Target, a DUF3263 domain-containing protein from Nocardioides: MEAITEGLTEFDREILELERQWWKYPAAKESAIRERWDISATRYYQLLNVLIDRPEALEYDPMLVRRLHRVRDARRDRRSQDRALST

Starting binder, a nanobody: QVQLVESGGGLVQAGGTLKLSCAASGSIVRMNPAAWYRQAPGKQRELVASIRSGRPPEYADSVKGRFTISKDNAENTLYLRMNSLKPEDTAVYYCKALIETLYGVEYYWGQGTQVTVSS

Modelled complex:
Amino acid sequence: MEAITEGLTEFDREILELERQWWKYPAAKESAIRERWDISATRYYQLLNVLIDRPEALEYDPMLVRRLHRVRDARRDRRSQDRALST
Amino acid sequence: QVQLVESGGGLVQAGGTLKLSCAASGSIVRMNPAAWYRQAPGKQRELVASIRSGRPPEYADSVKGRFTISKDNAENTLYLRMNSLKPEDTAVYYCKALIETLYGVEYYWGQGTQVTVSS
Repeated sequence: MEAITEGLTEFDREILELERQWWKYPAAKESAIRERWDISATRYYQLLNVLIDRPEALEYDPMLVRRLHRVRDARRDRRSQDRALST
Repeated sequence: QVQLVESGGGLVQAGGTLKLSCAASGSIVRMNPAAWYRQAPGKQRELVASIRSGRPPEYADSVKGRFTISKDNAENTLYLRMNSLKPEDTAVYYCKALIETLYGVEYYWGQGTQVTVSS
């Protein structure tokens, strides 16, 4: 491992690998996160949100990272549309 | 800064007992999961035992019944009690833990402690 070009940490990779899995229910995903790492869902999503904006994450799994960006963007657009409709 | 420091290794005769410790230093919110690995000369590092909150410990088949992993959360210290040691247990033993601080969550490794079991 090069000190000046360090890629994703092992934990970063584990997060992305968990995101690759199909989760039928959000509660099941959050239970798995707590069971596996004993971190809150809020903490997990904070970490994930920062991780997927890093160039190293895109390099590691471009299809996953682009998908996660699209999901986040779609949520953002729905919230903006909902606020506009309620005015 | 966070460090994991192993101790308790050494030379012991077959059939003997050792207790390894791995102390975490620094400002730590949580240390979980945690595990012991070992690496014998010329072999790949292998999982020996692991522990995480709310679940029973897990062990490699080669050490079941002989080794016991435990953790003291108040002291942020991981232990491995090794009974009935065999020459095949000779290795450098490493602790590994996922550590949460106020600034992030990351895996850390200790530098290792040598265990040598003579016949």

The target site combines helical residues E10, F11, E14, R34, E35, R36, W37, R43 and L47 with loop residues T9, D38 and I39. The nanobody's CDR1 and CDR2 loops face target E35, W37 and D38, while CDR3 covers the hydrophobic F11, W37 and L47 and their charged neighbours. Residues are numbered sequentially, not by an antibody scheme. All structures and outcomes here are computed, and none is measured. Each step mutates the baseline, the best design so far.

What happens with V105R+Y107S in CDR3, where V105 rests on target F11 and L47, and Y107 lies against target E10, F11 and E14, hydrogen-bonding to E14?

The variant ranks far lower than the start, and no reliable binding pose emerges. Trading a hydrophobic side chain for a charge while removing an aromatic ring probably strips the cover from target F11.

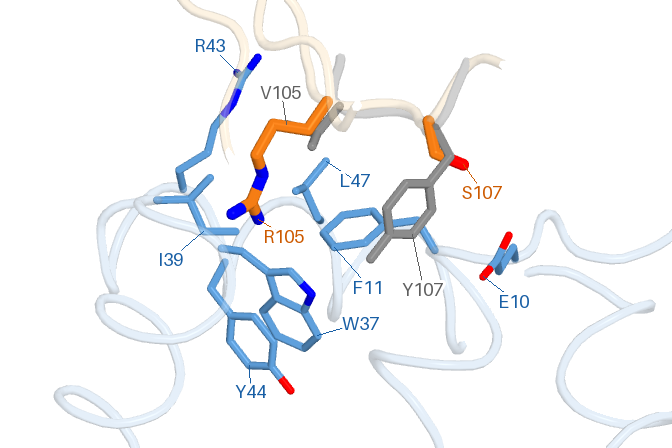
V105R+Y107S overlaid on the baseline pose, with old side chains gray, new ones orange and target residues, including F11 and L47, blue. These views use one predicted model apiece and draw its polar contacts as dashes; the text follows the consensus of the predictions, so the two can differ.

How does K96R+E100L+T101I+Y103A fare? In CDR3, K96 forms a salt bridge with target E10, while target R43 has a salt bridge to E100, a backbone hydrogen bond with T101 and faint contact with Y103.

The predicted effect is negative. The nanobody adopts another pose, with L100 against target E17, L18 and Q21, I101 and A103 grazing Q21, and R96 lacking a steady partner. The lost salt bridges may have helped set the original orientation.

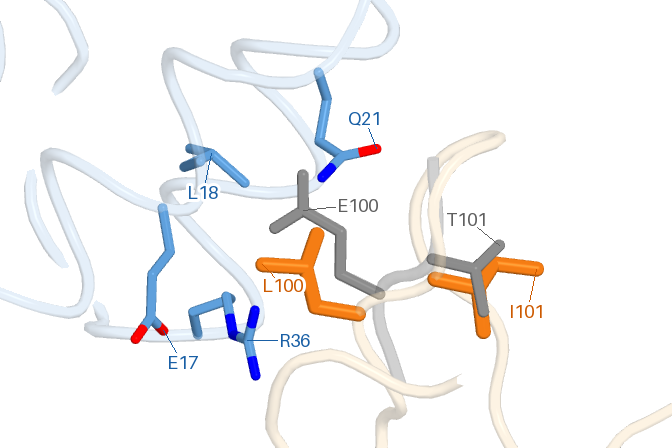
E100L+T101I near target E17, L18 and Q21, with the old binder overlaid on the new pose.

What follows from N32H+R55N, given that N32 in CDR1 leans on target D38 and R55 in CDR2 makes a salt bridge with target E35?

The pair is predicted to stabilize the complex and becomes the baseline. H32 hydrogen-bonds to the backbone of target W37 and D38, while N55 only brushes E35. Binder R30 lets go of D38, but new hydrogen bonds join R52 to the target's E35 backbone, S53 to D38 and Y107 to W37. This network plausibly outweighs the lost salt bridges, though neither mutation can be credited alone.

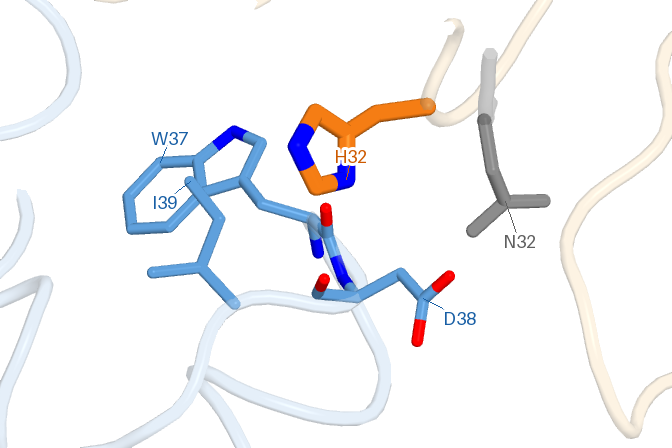
N32H beside target W37, D38 and I39.

Where does P33D+E106Q rank, when P33 in CDR1 sits against target W37 and D38, and E106 in CDR3 against target T9?

It ranks far below the baseline, and the nanobody cannot be placed with confidence. One possible cause is repulsion between the new aspartate and target D38.

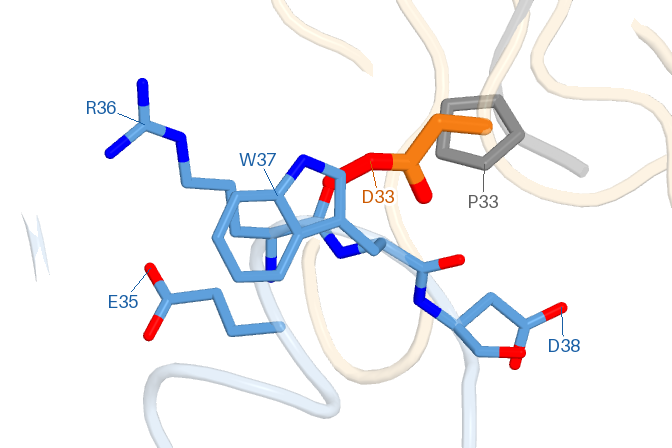
P33D with target E35, R36, W37 and D38.

What is the effect of R52S+S53D+K96N+L98M? In CDR2, R52 hydrogen-bonds to the target's E35 backbone and S53 to its D38. In CDR3, K96 pairs with target E10, and L98 nestles against target F11 and W37.

The predicted effect is strongly negative, leaving the pose uncertain. D53 would put an acid beside target D38, and N96 cannot form a salt bridge, but the blame cannot be divided among these mutations.

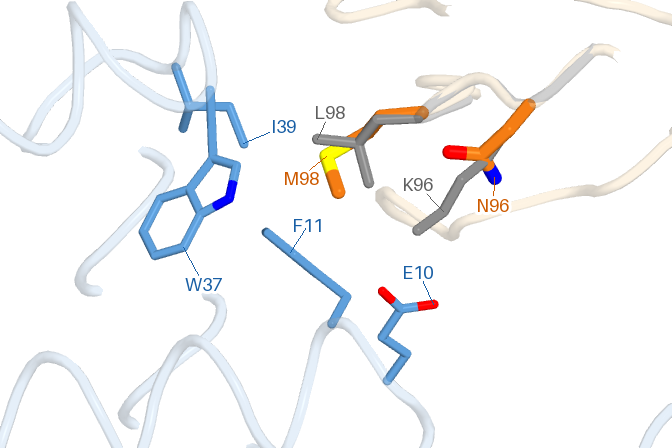
K96N+L98M overlaid on the baseline pose near target E10, F11 and W37.

How does the complex respond to P33E+L98M+E100A+Y107N? P33 touches target W37 and D38, L98 touches F11 and W37, and E100 pairs with R43. Y107 covers target E10, F11 and E14 and hydrogen-bonds to E14 and W37.

This step is predicted to destabilize it severely, and no dependable contacts can be read. Likely costs include the missing aromatic ring, the lost salt bridge and an added acid near target D38.

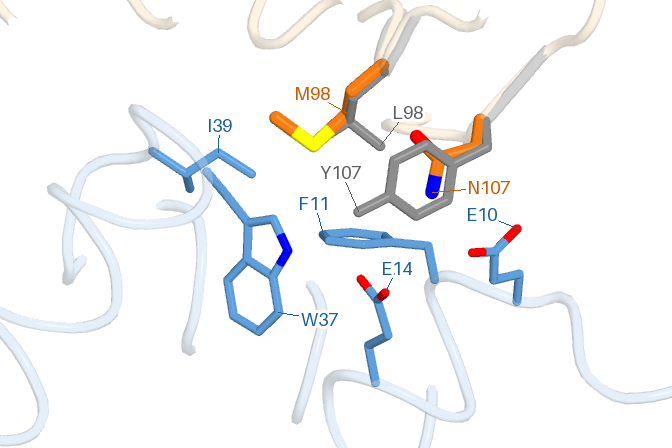
L98M+Y107N overlaid on the baseline pose near target F11, E14 and W37.

What comes of L98P+V105R+E106L+Y107L, when L98, V105 and Y107 all contact target F11 and E106 meets target T9?

The design ranks far lower, without a convincing pose. Proline may distort CDR3, arginine brings charge to a hydrophobic surface, and leucine cannot supply the tyrosine's hydrogen bonds.

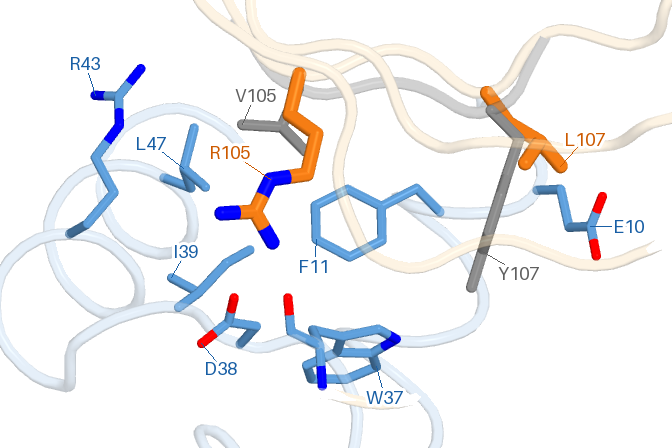
V105R+Y107L overlaid on the baseline pose near target F11, W37 and L47.

What does R52T+L98V do, with R52 bonded to the target's E35 backbone and L98 seated on target F11 and W37?

It has a large negative predicted effect. T52 hardly reaches E35, and V98 keeps W37 but loses F11, although binder H32 gains a hydrogen bond to target D38. Valine seems too short to span both aromatic rings, and the lost backbone bond may matter too.

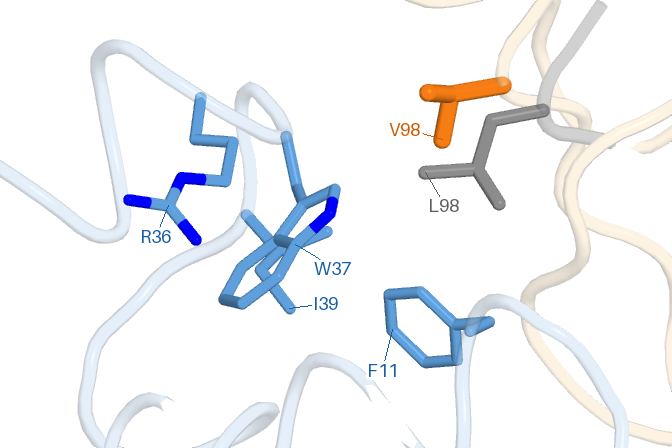
L98V among target F11, W37 and I39.

How does P33I+G104L compare, given that P33 lies on target W37 and D38, and G104 in CDR3 skims target R43?

The ranking is essentially unchanged, so the baseline stays. I33 rests on target W37 and forms a backbone-to-backbone hydrogen bond with it, while L104 finds no lasting contact. Binder H32 now touches target I39, and R52 leans on E35 and D38. The contacts do not explain why these gains bring no advantage.

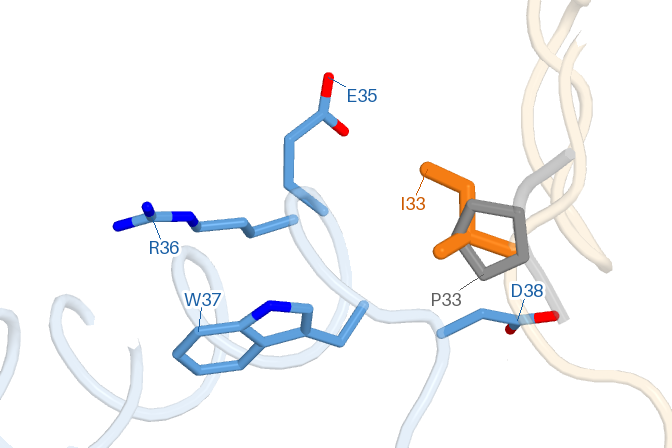
P33I next to target R36, W37 and D38.

What results from G104Y+Y107D, which replaces the glycine near target R43 and the tyrosine lying over target E10, F11 and E14?

The pair is predicted to destabilize the complex greatly, and its pose is unresolved. Aspartate would probably be repelled by target E10 and E14, and a bulky residue at binder position 104 could add strain.

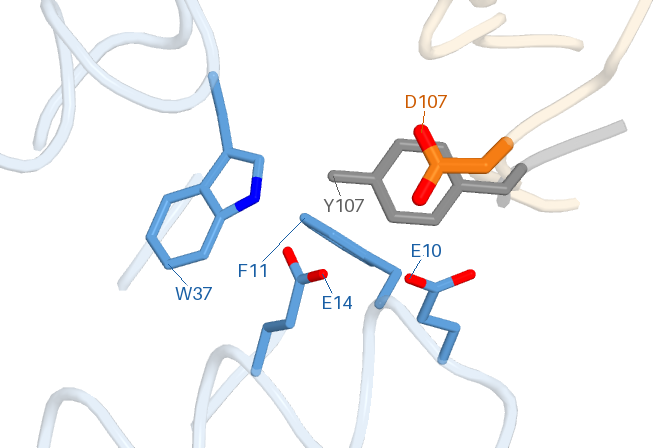
Y107D with target E10, F11, E14 and W37.

Where does H32W+T101Q land, when H32 hydrogen-bonds to the target backbone at W37 and D38, and T101 now only grazes target R43?

It ranks much lower. W32 lies against D38 without those hydrogen bonds, and Q101 still just grazes R43. Binder S53 loses its bond to D38, while R30 gains one to that residue's backbone. The larger ring probably disrupts the polar network there.

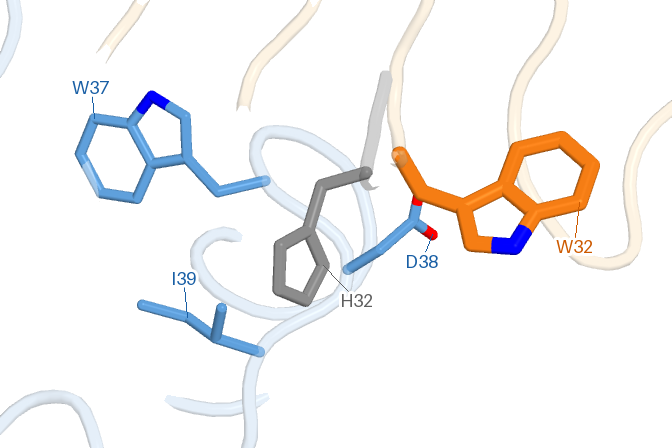
H32W beside target W37, D38 and I39.

What happens with P33A+E106Q, where P33 contacts target W37 and D38, and E106 contacts target T9?

The predicted effect is positive, and both mutations join the baseline. A33 sits on target W37 and bonds to it backbone to backbone, while Q106 scarcely meets T9. Binder H32 and L98 gain contact with target I39, and framework K71 forms a salt bridge with D38.

Because P33D+E106Q ranks far lower, the difference between those variants lies at position 33. Alanine offers the backbone NH that proline lacks, and it probably helps by doing so without an acidic side chain. Isoleucine makes the same bond without a net gain alongside G104L, so the bond alone is no guarantee.

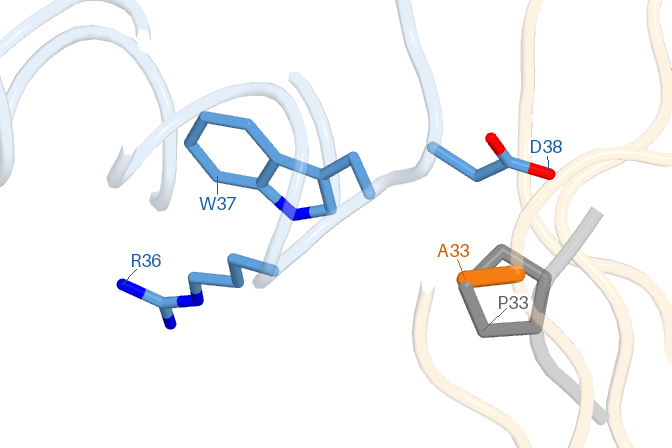
P33A next to target R36, W37 and D38.

How does H32F+L98N fare? H32 bonds to the target's D38 backbone and touches D38 and I39, while L98 lies among target F11, W37 and I39.

The variant falls far down the ranking and has no trustworthy pose. Phenylalanine lacks histidine's hydrogen-bonding nitrogens, and asparagine puts a polar group in a hydrophobic patch, so either could be responsible.

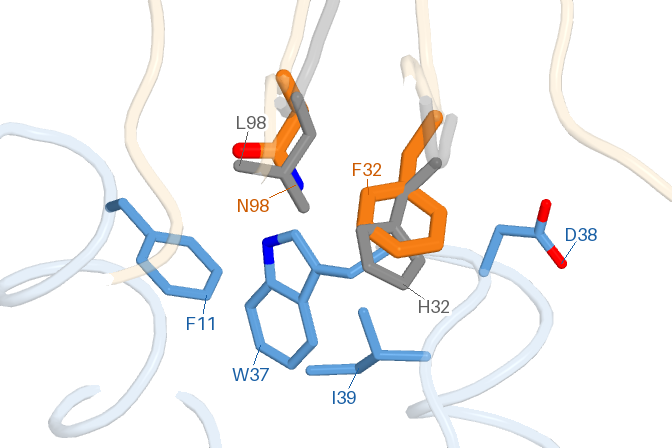
H32F+L98N with target F11, W37, D38 and I39.

What is the effect of V105T+Y107E, with V105 on target F11 and L47, and Y107 hydrogen-bonded to target E14 and W37?

A large destabilization is predicted, with no clear binding arrangement. Threonine keeps valine's shape but is more polar, and glutamate replaces the ring with a charge that target E10 and E14 likely repel.

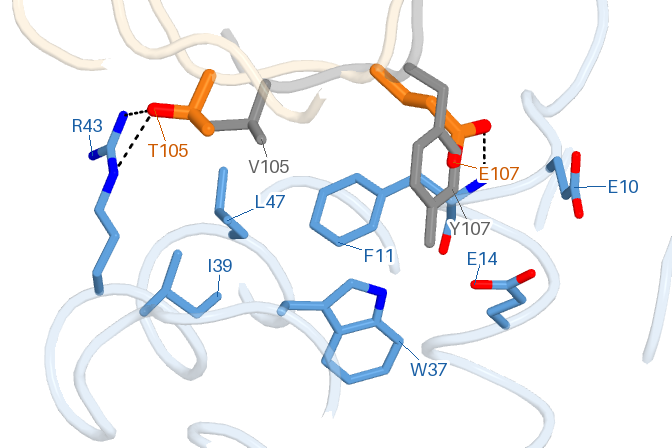
V105T+Y107E among target E10, F11, E14 and L47.

What follows from N55E+L98F, given that N55 now touches and hydrogen-bonds to target E35, and L98 contacts target F11, W37 and I39?

This pair ranks far lower, and its placement is uncertain. E55 would face a like charge, and phenylalanine, though hydrophobic, may not fit the space leucine occupies.

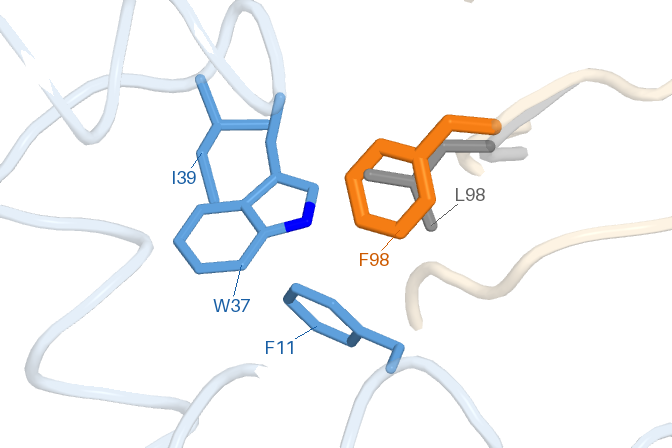
L98F beside target F11, W37 and I39.

How does the complex respond to L98K+E100R, which changes that same leucine and the glutamate paired with target R43?

The predicted effect is sharply negative, and no firm pose is found. Lysine would bury a charge among hydrophobic residues, while arginine presumably turns attraction to R43 into repulsion.

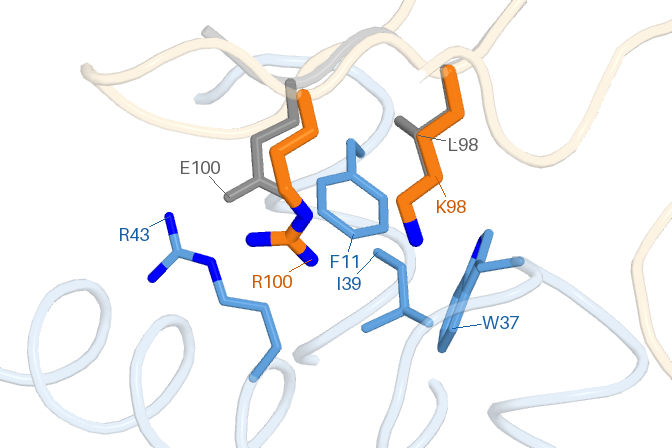
L98K+E100R overlaid on the baseline pose near target F11, W37, I39 and R43.

What comes of R52S+N55R+E58K+V105I? In CDR2, R52 now only brushes target E35, N55 hydrogen-bonds to it, and E58 has no stable target contact. In CDR3, V105 rests on target F11 and L47.

The variant ranks higher and becomes the baseline. S52 hydrogen-bonds to the target backbone at R34, E35 and D38, and the restored R55 lies along E35 and bonds to its backbone. I105 keeps valine's partners, K58 makes no steady contact, and binder R30 regains its salt bridge with target D38.

A small serine may let CDR2 approach the target backbone more closely, although its contribution is not isolated. R52S also appears in the far lower-ranked R52S+S53D+K96N+L98M, which suggests that its companions or the earlier baseline account for that result.

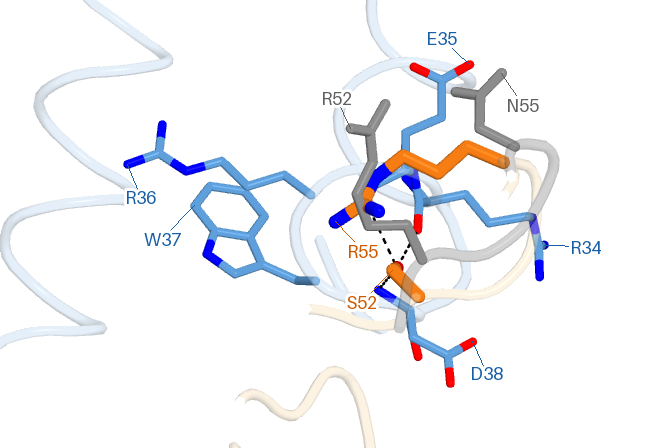
R52S+N55R with target R34, E35 and D38.

This design is the best overall. It carries N32H+P33A+R52S+E58K+V105I+E106Q, ranks far higher than the start and has a confidently predicted interface.

Its sequence is: QVQLVESGGGLVQAGGTLKLSCAASGSIVRMHAAAWYRQAPGKQRELVASISSGRPPKYADSVKGRFTISKDNAENTLYLRMNSLKPEDTAVYYCKALIETLYGIQYYWGQGTQVTVSS

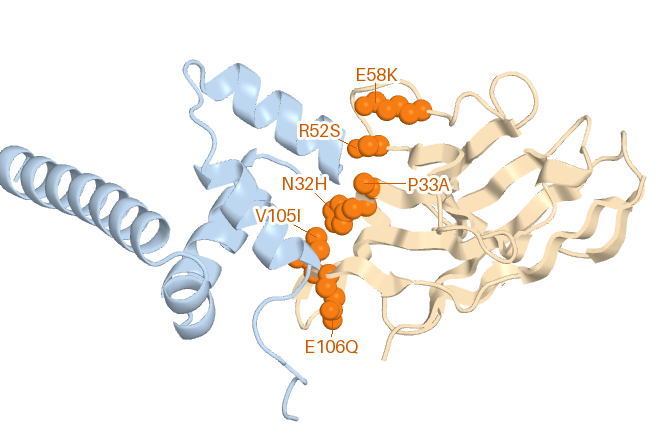
The whole final complex, with the target pale blue, the binder pale orange and side chains that differ from the start as orange spheres.

The predictions favor a binder that covers target F11, W37 and L47 with a closely fitted hydrophobic CDR3: leucine at 98, valine or isoleucine at 105, and tyrosine at 107, which also hydrogen-bonds to target E14 and W37. Every variant that alters L98 or Y107 ranks far lower, though always with other mutations present. Around this core, the favored designs keep binder K96 paired with target E10 and binder E100 with target R43.

Along the target stretch from R34 to I39, the predictions favor hydrogen bonds to the exposed backbone, made by histidine at binder position 32, alanine's backbone at 33, serine at 52 and arginine at 55. Binder S53, R30 and K71 complement the acidic D38. The changes to avoid, as far as combined mutations reveal them, are acids at binder positions 33, 53, 55 and 107, larger aromatic rings at 32, polar or charged residues in the hydrophobic core, and reshaping the leucine at 98.